# Designing a nanobody against an acyl carrier protein

The target is an acyl carrier protein from Bacteroidota, possibly a single domain of it: MDTNTEFNEKIAKVLSAILGREVHADSLNDDTDLIDGVGLNSLDFLQFILKLENEFDVEIDIEKLELRYFKKMRDLKSFIAEAQGTAL

The starting nanobody, numbered sequentially along its chain, is: QVQLQESGGGLVQAGGSLRLSCAASGSSDSLNIDGWYRQAPGKQRELLASILFGDRIKYADSVKDRFTISRDNAKNTVYLQINSLKPEDTAVYYCNSADWNIYRGRIDYWGQGTQVTVSS

Predicted structure:
Amino acid sequence: MDTNTEFNEKIAKVLSAILGREVHADSLNDDTDLIDGVGLNSLDFLQFILKLENEFDVEIDIEKLELRYFKKMRDLKSFIAEAQGTAL
Amino acid sequence: QVQLQESGGGLVQAGGSLRLSCAASGSSDSLNIDGWYRQAPGKQRELLASILFGDRIKYADSVKDRFTISRDNAKNTVYLQINSLKPEDTAVYYCNSADWNIYRGRIDYWGQGTQVTVSS
Repeated sequence: MDTNTEFNEKIAKVLSAILGREVHADSLNDDTDLIDGVGLNSLDFLQFILKLENEFDVEIDIEKLELRYFKKMRDLKSFIAEAQGTAL
Repeated sequence: QVQLQESGGGLVQAGGSLRLSCAASGSSDSLNIDGWYRQAPGKQRELLASILFGDRIKYADSVKDRFTISRDNAKNTVYLQINSLKPEDTAVYYCNSADWNIYRGRIDYWGQGTQVTVSS
């Protein structure tokens, strides 16, 4: 199963585009904090959401967003999987 | 501080149309999310339509193809055109202006609501 590797590659791609610096997929894991660890900020946050929608081909429900989804990568994975209609 | 005022509600027969307006005023017009919601008696408030960055539009499936959201930046006003109305559309309609802060989460401003009543 390469689903976790594929997920991290997509997230790294989106983060790199948003932050204007290279983020490597192998620096990401289930405990990664996207805010304090990676540096996602308020100015980039909603653009990050839009790029996630494009990268994962999903509609993200802005009303269901919670900060905790960005403090741990495993929670972001679960949120995106729910948007894809995939139970984890 | 953002203040929102809805208008355009009222009584309409089934099959009819209304145009709801949401005029914004206050110290900030740079919020990134515009939305229209409704709440019928005894039900939870539901999202109908949103605009992200004045560009990305989403609709709830229940109103897709009948409702249209738009924004006039010059007037700082968000509209909701509601067509082919059904009695089940009867509710108080609220506009929303919102943004995200990565430490405080979602920040919302709401209007007072405008009643839409659809008679059969």

None of these binders has been made or tested, so every structure and every effect on binding is a prediction.

## Side chains in CDR2 and CDR3

What happens when the binder's CDR2 takes the substitution K58N? Predicted affinity decreases, and the starting design remains the parent, the best design so far, on which each trial is built. Binder Lys58 forms a salt bridge with target Glu53 and a hydrogen bond to the backbone of target Ile60. Asparagine is shorter and uncharged, so it probably cannot replace them, although the variant yields no reliable model of the complex to check.

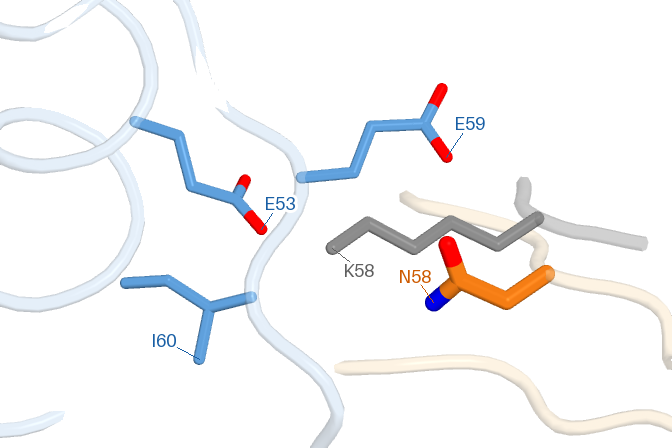
K58N beside target Glu53, Glu59 and Ile60, with the old side chain in gray, the new one in orange and target residues in blue. In every panel, a dashed line is a polar contact in that particular model; some don't hold up in repeat predictions, and the text doesn't count them.

How does G105D, in CDR3, fare? It comes out behind in the prediction. Binder Gly105 only grazes target Leu67, and the variant's placement is uncertain, so contacts say little here. Aspartate may be unwelcome because it brings negative charge near a hydrophobic residue on an already acidic protein.

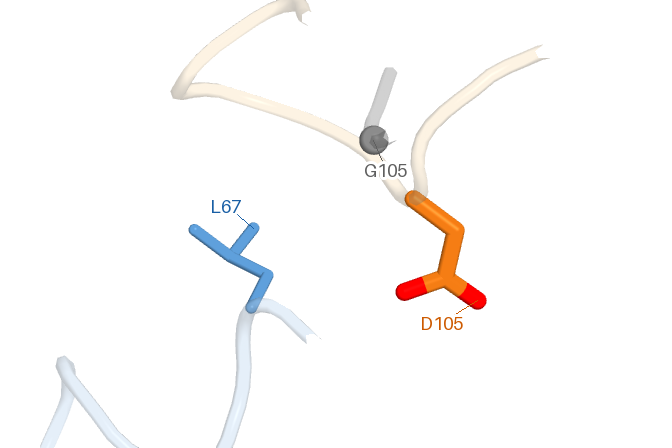
G105D beside target Leu67.

What does a single added hydroxyl do in F53Y? The variant is expected to be a weaker binder. In the parent, Phe53 of CDR2 rests against Leu46, Gln47 and Leu50 on a target helix. No trustworthy pose emerges with tyrosine, but its hydroxyl may crowd this largely nonpolar surface or lack a hydrogen-bonding partner there.

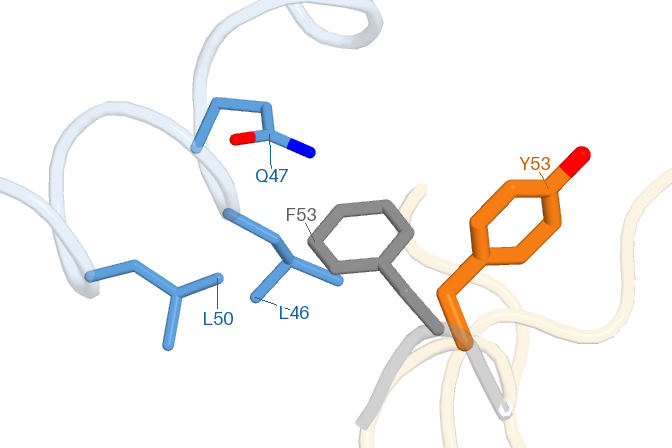
F53Y laid onto the parent's pose, with target Leu46, Gln47 and Leu50.

What follows from removing a CDR3 ring with Y103G? The substitution is predicted to be damaging. Binder Tyr103 makes only glancing contact with target Asp36 and Leu67, which hardly accounts for the loss, and the variant cannot be placed with confidence. One possibility is that glycine leaves the loop too flexible to hold its neighbours in position.

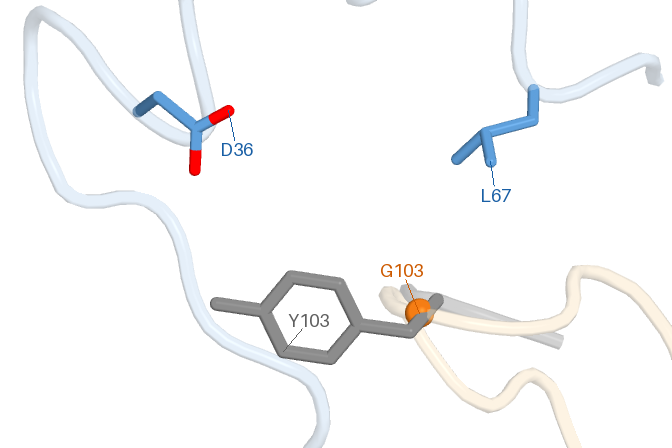
Y103G beside target Asp36 and Leu67.

## The surface around target Leu46

How does the acidic target respond to a positive charge in CDR3, introduced by W100R? Predicted affinity falls. Binder Trp100 lies against target Phe45, Leu46, Leu65, Glu66 and Leu67, a mostly hydrophobic group. The arginine variant has no dependable pose, but a charged group is probably costly to bury here, whatever the target's overall charge.

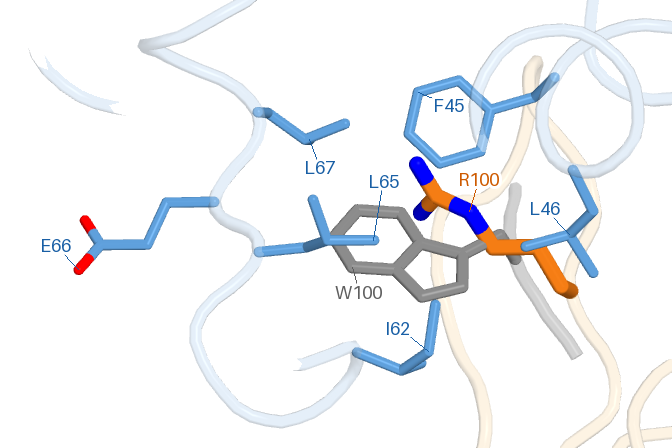
W100R laid onto the parent's pose, with target Phe45, Leu46, Ile62, Leu65, Glu66 and Leu67.

What about exchanging one isomer for another in CDR1, with I33L? The variant comes out behind the parent in the prediction. Binder Ile33 presses against target Leu46. Leucine is similarly hydrophobic but branches one carbon farther from the backbone, so shape is the likely issue, though the modelled complex is too uncertain to show it.

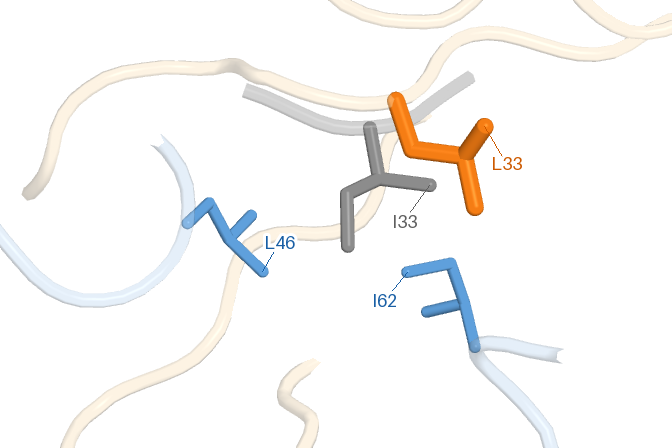
I33L beside target Leu46 and Ile62.

How does a slimmer cation behave in CDR3, with W100K? This variant is expected to bind more weakly than the parent, and it has no convincing placement. Lysine gives up the broad ring that covers target Phe45 and the nearby leucines. Together with the arginine result, this suggests that the patch is poorly served by a flexible, charged chain.

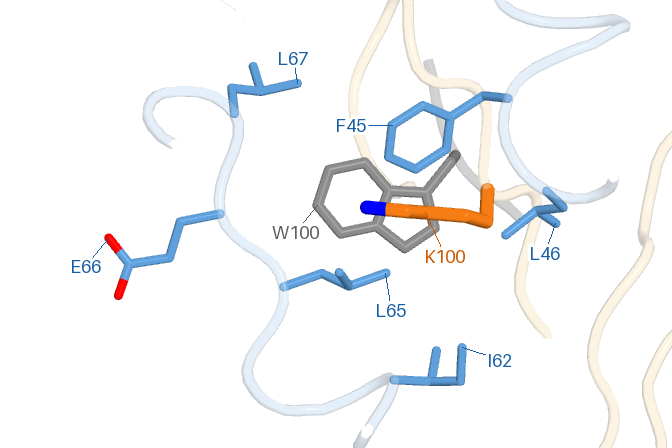
W100K laid onto the parent's pose, with target Phe45, Leu46, Ile62, Leu65, Glu66 and Leu67.

What does L52I do in CDR2? Predicted affinity decreases. Binder Leu52 fits against target Leu46 and Leu50, which lie one helical turn apart. Isoleucine moves the branch toward the backbone and may fit that pair less well, an inference that the variant's unresolved pose cannot confirm.

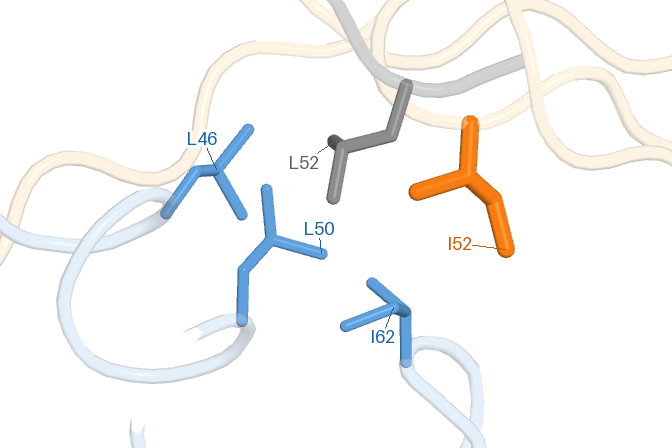
L52I beside target Leu46, Leu50 and Ile62.

And what of a different ring in CDR3, with W100Y? Predicted affinity increases greatly, and this variant becomes the parent. Binder Tyr100 keeps tryptophan's packing against target Phe45, Leu46 and Leu65, gives up Glu66 and Leu67, and gains a hydrogen bond to the backbone of target Ile62. The benefit plausibly comes from pairing an aromatic face, which suits the hydrophobic patch, with a hydroxyl that finds a polar partner. A smaller footprint can evidently be a better one.

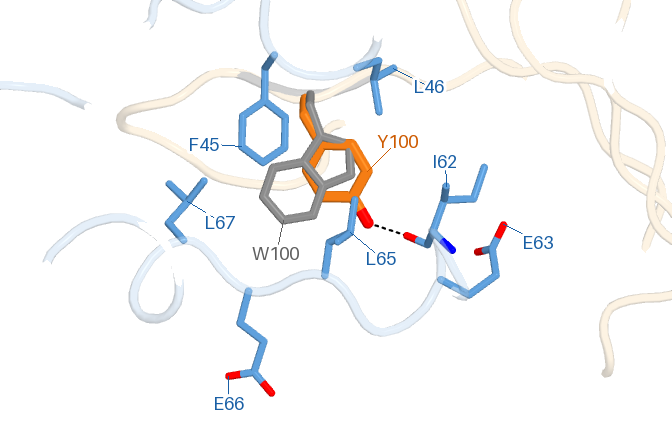
W100Y among target Phe45, Leu46, Ile62, Glu63, Leu65, Glu66 and Leu67.

How does this new parent take F53R, in CDR2? The substitution is predicted to be severely damaging, and no credible complex is found. It removes the binder's phenyl ring from target Leu46, Gln47 and Leu50. Since both tyrosine and arginine lose out at this position, a wholly nonpolar side chain seems to suit this stretch of helix.

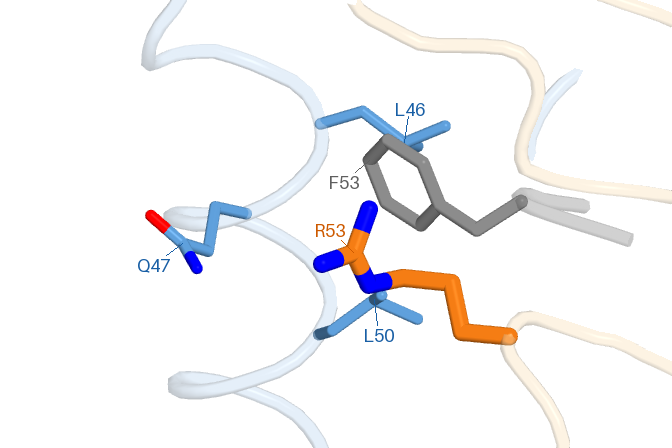
F53R beside target Leu46, Gln47 and Leu50.

## CDR3 near target Ser42

What comes of a smaller, more polar residue in CDR3, with I102T? The variant comes out ahead in the prediction and is carried forward, together with Tyr100. Binder Ile102 packs against target Ile35, Asn41, Ser42 and Phe45, and its backbone hydrogen-bonds to Ser42. Threonine keeps that bond and the packing on Ile35, Asn41 and Phe45, while its contact with Ser42 now includes a side-chain hydrogen bond. Elsewhere, binder Lys58 stops packing against target Glu59. The gain could reflect the new bond, the smaller size, or both.

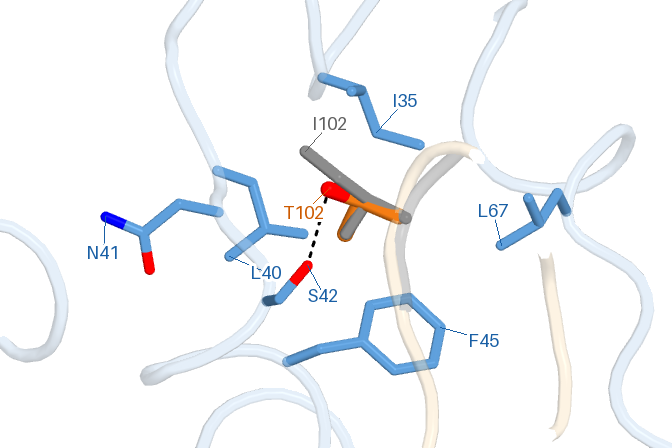
I102T among target Ile35, Leu40, Asn41, Ser42, Phe45 and Leu67.

What happens one position earlier, with N101I? Predicted affinity drops sharply. Binder Asn101 merely brushes target Ser42 and Leu67, and the variant has no reliable pose, so the contacts do not explain a loss this large. Asparagine often supports tight turns, and branched isoleucine might distort the loop that presents the binder's Tyr100 and Thr102.

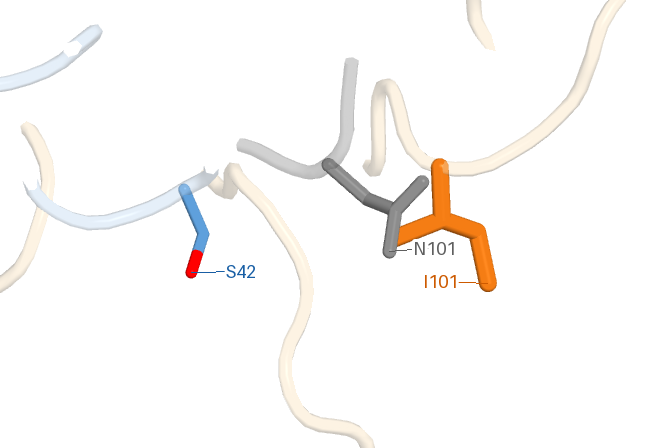
N101I beside target Ser42.

## CDR1 and the neighbouring loops

What results from combining N32P in CDR1 with Y100W in CDR3? The pair is predicted to be tolerated, leaving affinity about the same, and the parent is retained. Binder Pro32 packs against target Leu46, which Asn32 scarcely reaches, and binder Tyr103 gains contact with target Ile35. Trp100 recovers its wider footprint, including target Glu66 and Leu67, but lacks tyrosine's hydrogen bond to the Ile62 backbone. A gain from proline may offset a loss from tryptophan, although this trial cannot separate them.

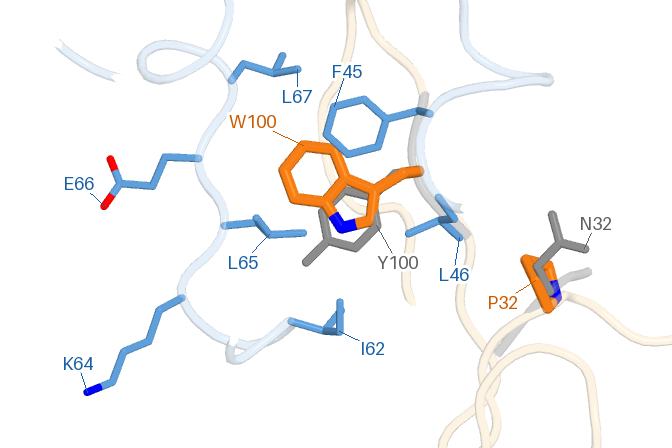
Y100W and N32P with target Phe45, Leu46, Ile62, Lys64, Leu65, Glu66 and Leu67.

How does I33L behave now that the parent carries Tyr100 and Thr102? Once again the variant is expected to be a weaker binder. In this parent, Ile33 touches both Leu46 and Ile62 of the target, whereas leucine keeps only Ile62. Binder Leu52 also loses its contact with target Leu50. This supports the idea that isoleucine's shape matters, and suggests that a misfit in one loop can disturb packing in the next.

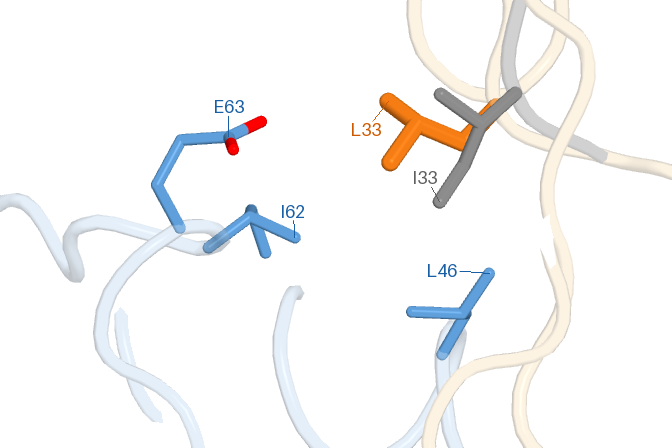
I33L among target Leu46, Ile62 and Glu63.

What does trimming a CDR2 side chain with K58A do? The variant comes out far behind in the prediction, with no well-defined complex. In this parent, binder Lys58 forms salt bridges with target Glu59 and Asp61, which alanine cannot make. The lysine's partners differ from those in the starting design, yet both of its neutral replacements fare worse. What probably matters is a long, positive side chain within reach of this acidic stretch.

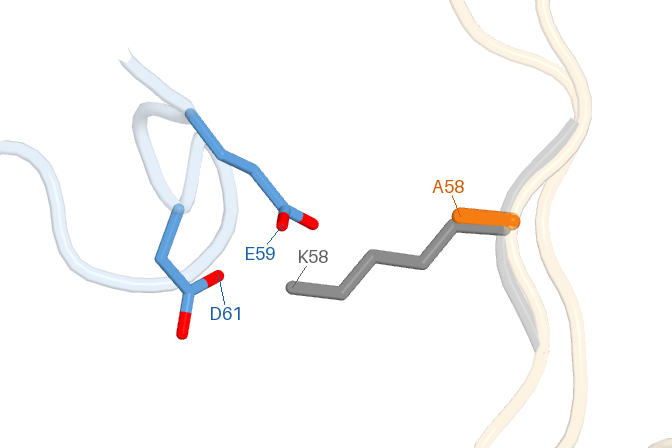
K58A laid onto the parent's pose, with target Glu59 and Asp61.

What is the effect of adding bulk to CDR3 through T102I and G105W together? The combination is predicted to be very damaging. Binder Trp105 packs against target Phe45, Leu65, Glu66, Leu67 and Phe70 and hydrogen-bonds to the Leu65 backbone, far more than glycine offers. Binder Tyr37 also gains packing on target Glu63, and binder Lys58 a salt bridge to target Glu53.

Established contacts give way, however. Binder Ile102 retains only its packing on target Ile35 and its backbone bond to Ser42, binder Tyr100 loses target Leu46, and binder Arg106 loses its salt bridge to target Glu63. The large ring may displace the loop from a better arrangement, but isoleucine has already trailed threonine at position 102, so tryptophan cannot be assigned all the blame.

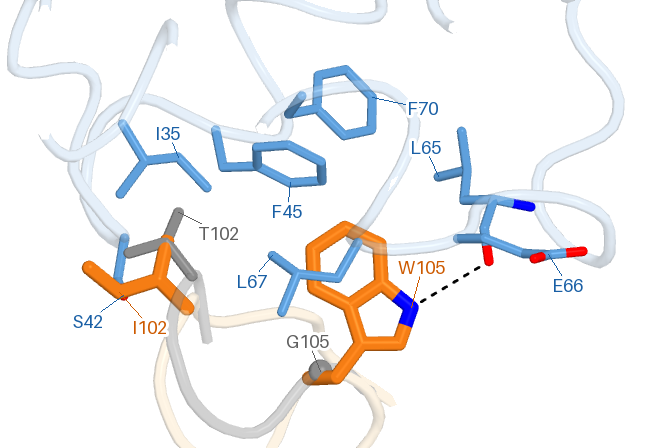
T102I and G105W with target Ile35, Ser42, Phe45, Leu65, Glu66, Leu67 and Phe70.

How does N32P fare when paired with T102V? The pair is predicted to be advantageous, and both substitutions are kept. Binder Pro32 again settles against target Leu46, and binder Tyr103 again picks up target Ile35. Val102 packs on target Ile35, Asn41, Ser42 and Phe45 and preserves the backbone hydrogen bond to Ser42, while giving up threonine's side-chain bond.

Neither substitution is tried alone, so the credit stays with the pair. Still, a hydroxyl at binder position 102 appears dispensable. Valine and threonine are nearly the same shape and both smaller than isoleucine, which points to compactness as the useful property.

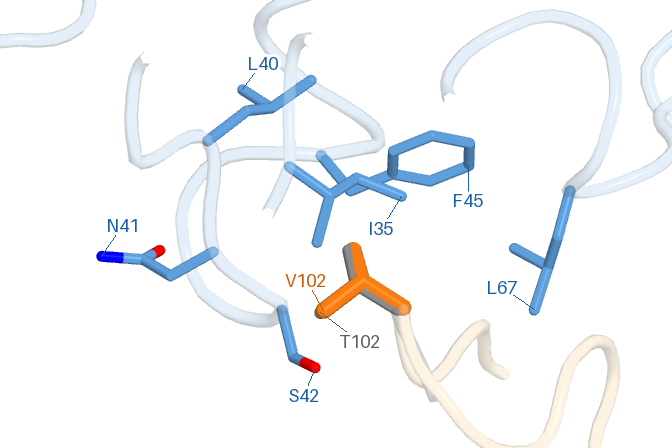
T102V among target Ile35, Leu40, Asn41, Ser42, Phe45 and Leu67.

## What this target wants from a binder

The best design overall differs from the start by N32P, W100Y and I102V. It has a confidently modelled interface and is expected to be a much stronger binder.

Its sequence is: QVQLQESGGGLVQAGGSLRLSCAASGSSDSLPIDGWYRQAPGKQRELLASILFGDRIKYADSVKDRFTISRDNAKNTVYLQINSLKPEDTAVYYCNSADYNVYRGRIDYWGQGTQVTVSS

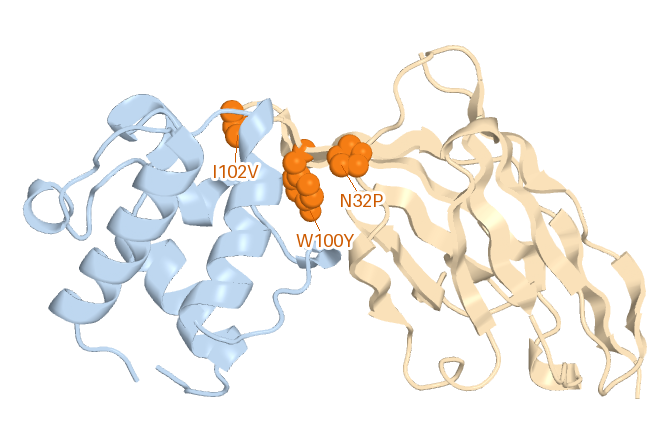
The whole final complex, with the target in pale blue, the binder in pale orange and the side chains that differ from the start as orange spheres.

The predictions favor close, shape-matched packing on the target's helical surface of Phe45, Leu46 and Leu50. The binder's Pro32, Ile33, Leu52, Phe53 and Tyr100 all converge on target Leu46. Binder position 33 prefers isoleucine, position 52 leucine and position 53 a plain phenyl ring, while proline at 32 has support only in combination. Tyrosine at 100 brings the clearest predicted gain, covering hydrophobic residues while bonding to the backbone of target Ile62. Position 102 does best with a compact, branched residue, valine or threonine, whose backbone bonds to target Ser42.

Around this core, the models favor polar partners for the target's acidic residues. Binder Arg56 pairs with target Glu53, Lys58 with Asp61, and Arg106 with Glu63, while binder Tyr37 and Tyr103 hydrogen-bond to target Glu63 and Asp36, respectively. Of these binder residues, Lys58 and Tyr103 are the ones probed, and both appear worth keeping.

The predictions argue against positive charge at binder positions 53 and 100, against losing it at 58, and against isomer swaps at 33 and 52. They also favor leaving the binder's Asn101 and Gly105 alone, little as they touch the target, and avoiding bulk that adds new contacts at the expense of those already holding CDR3 in place.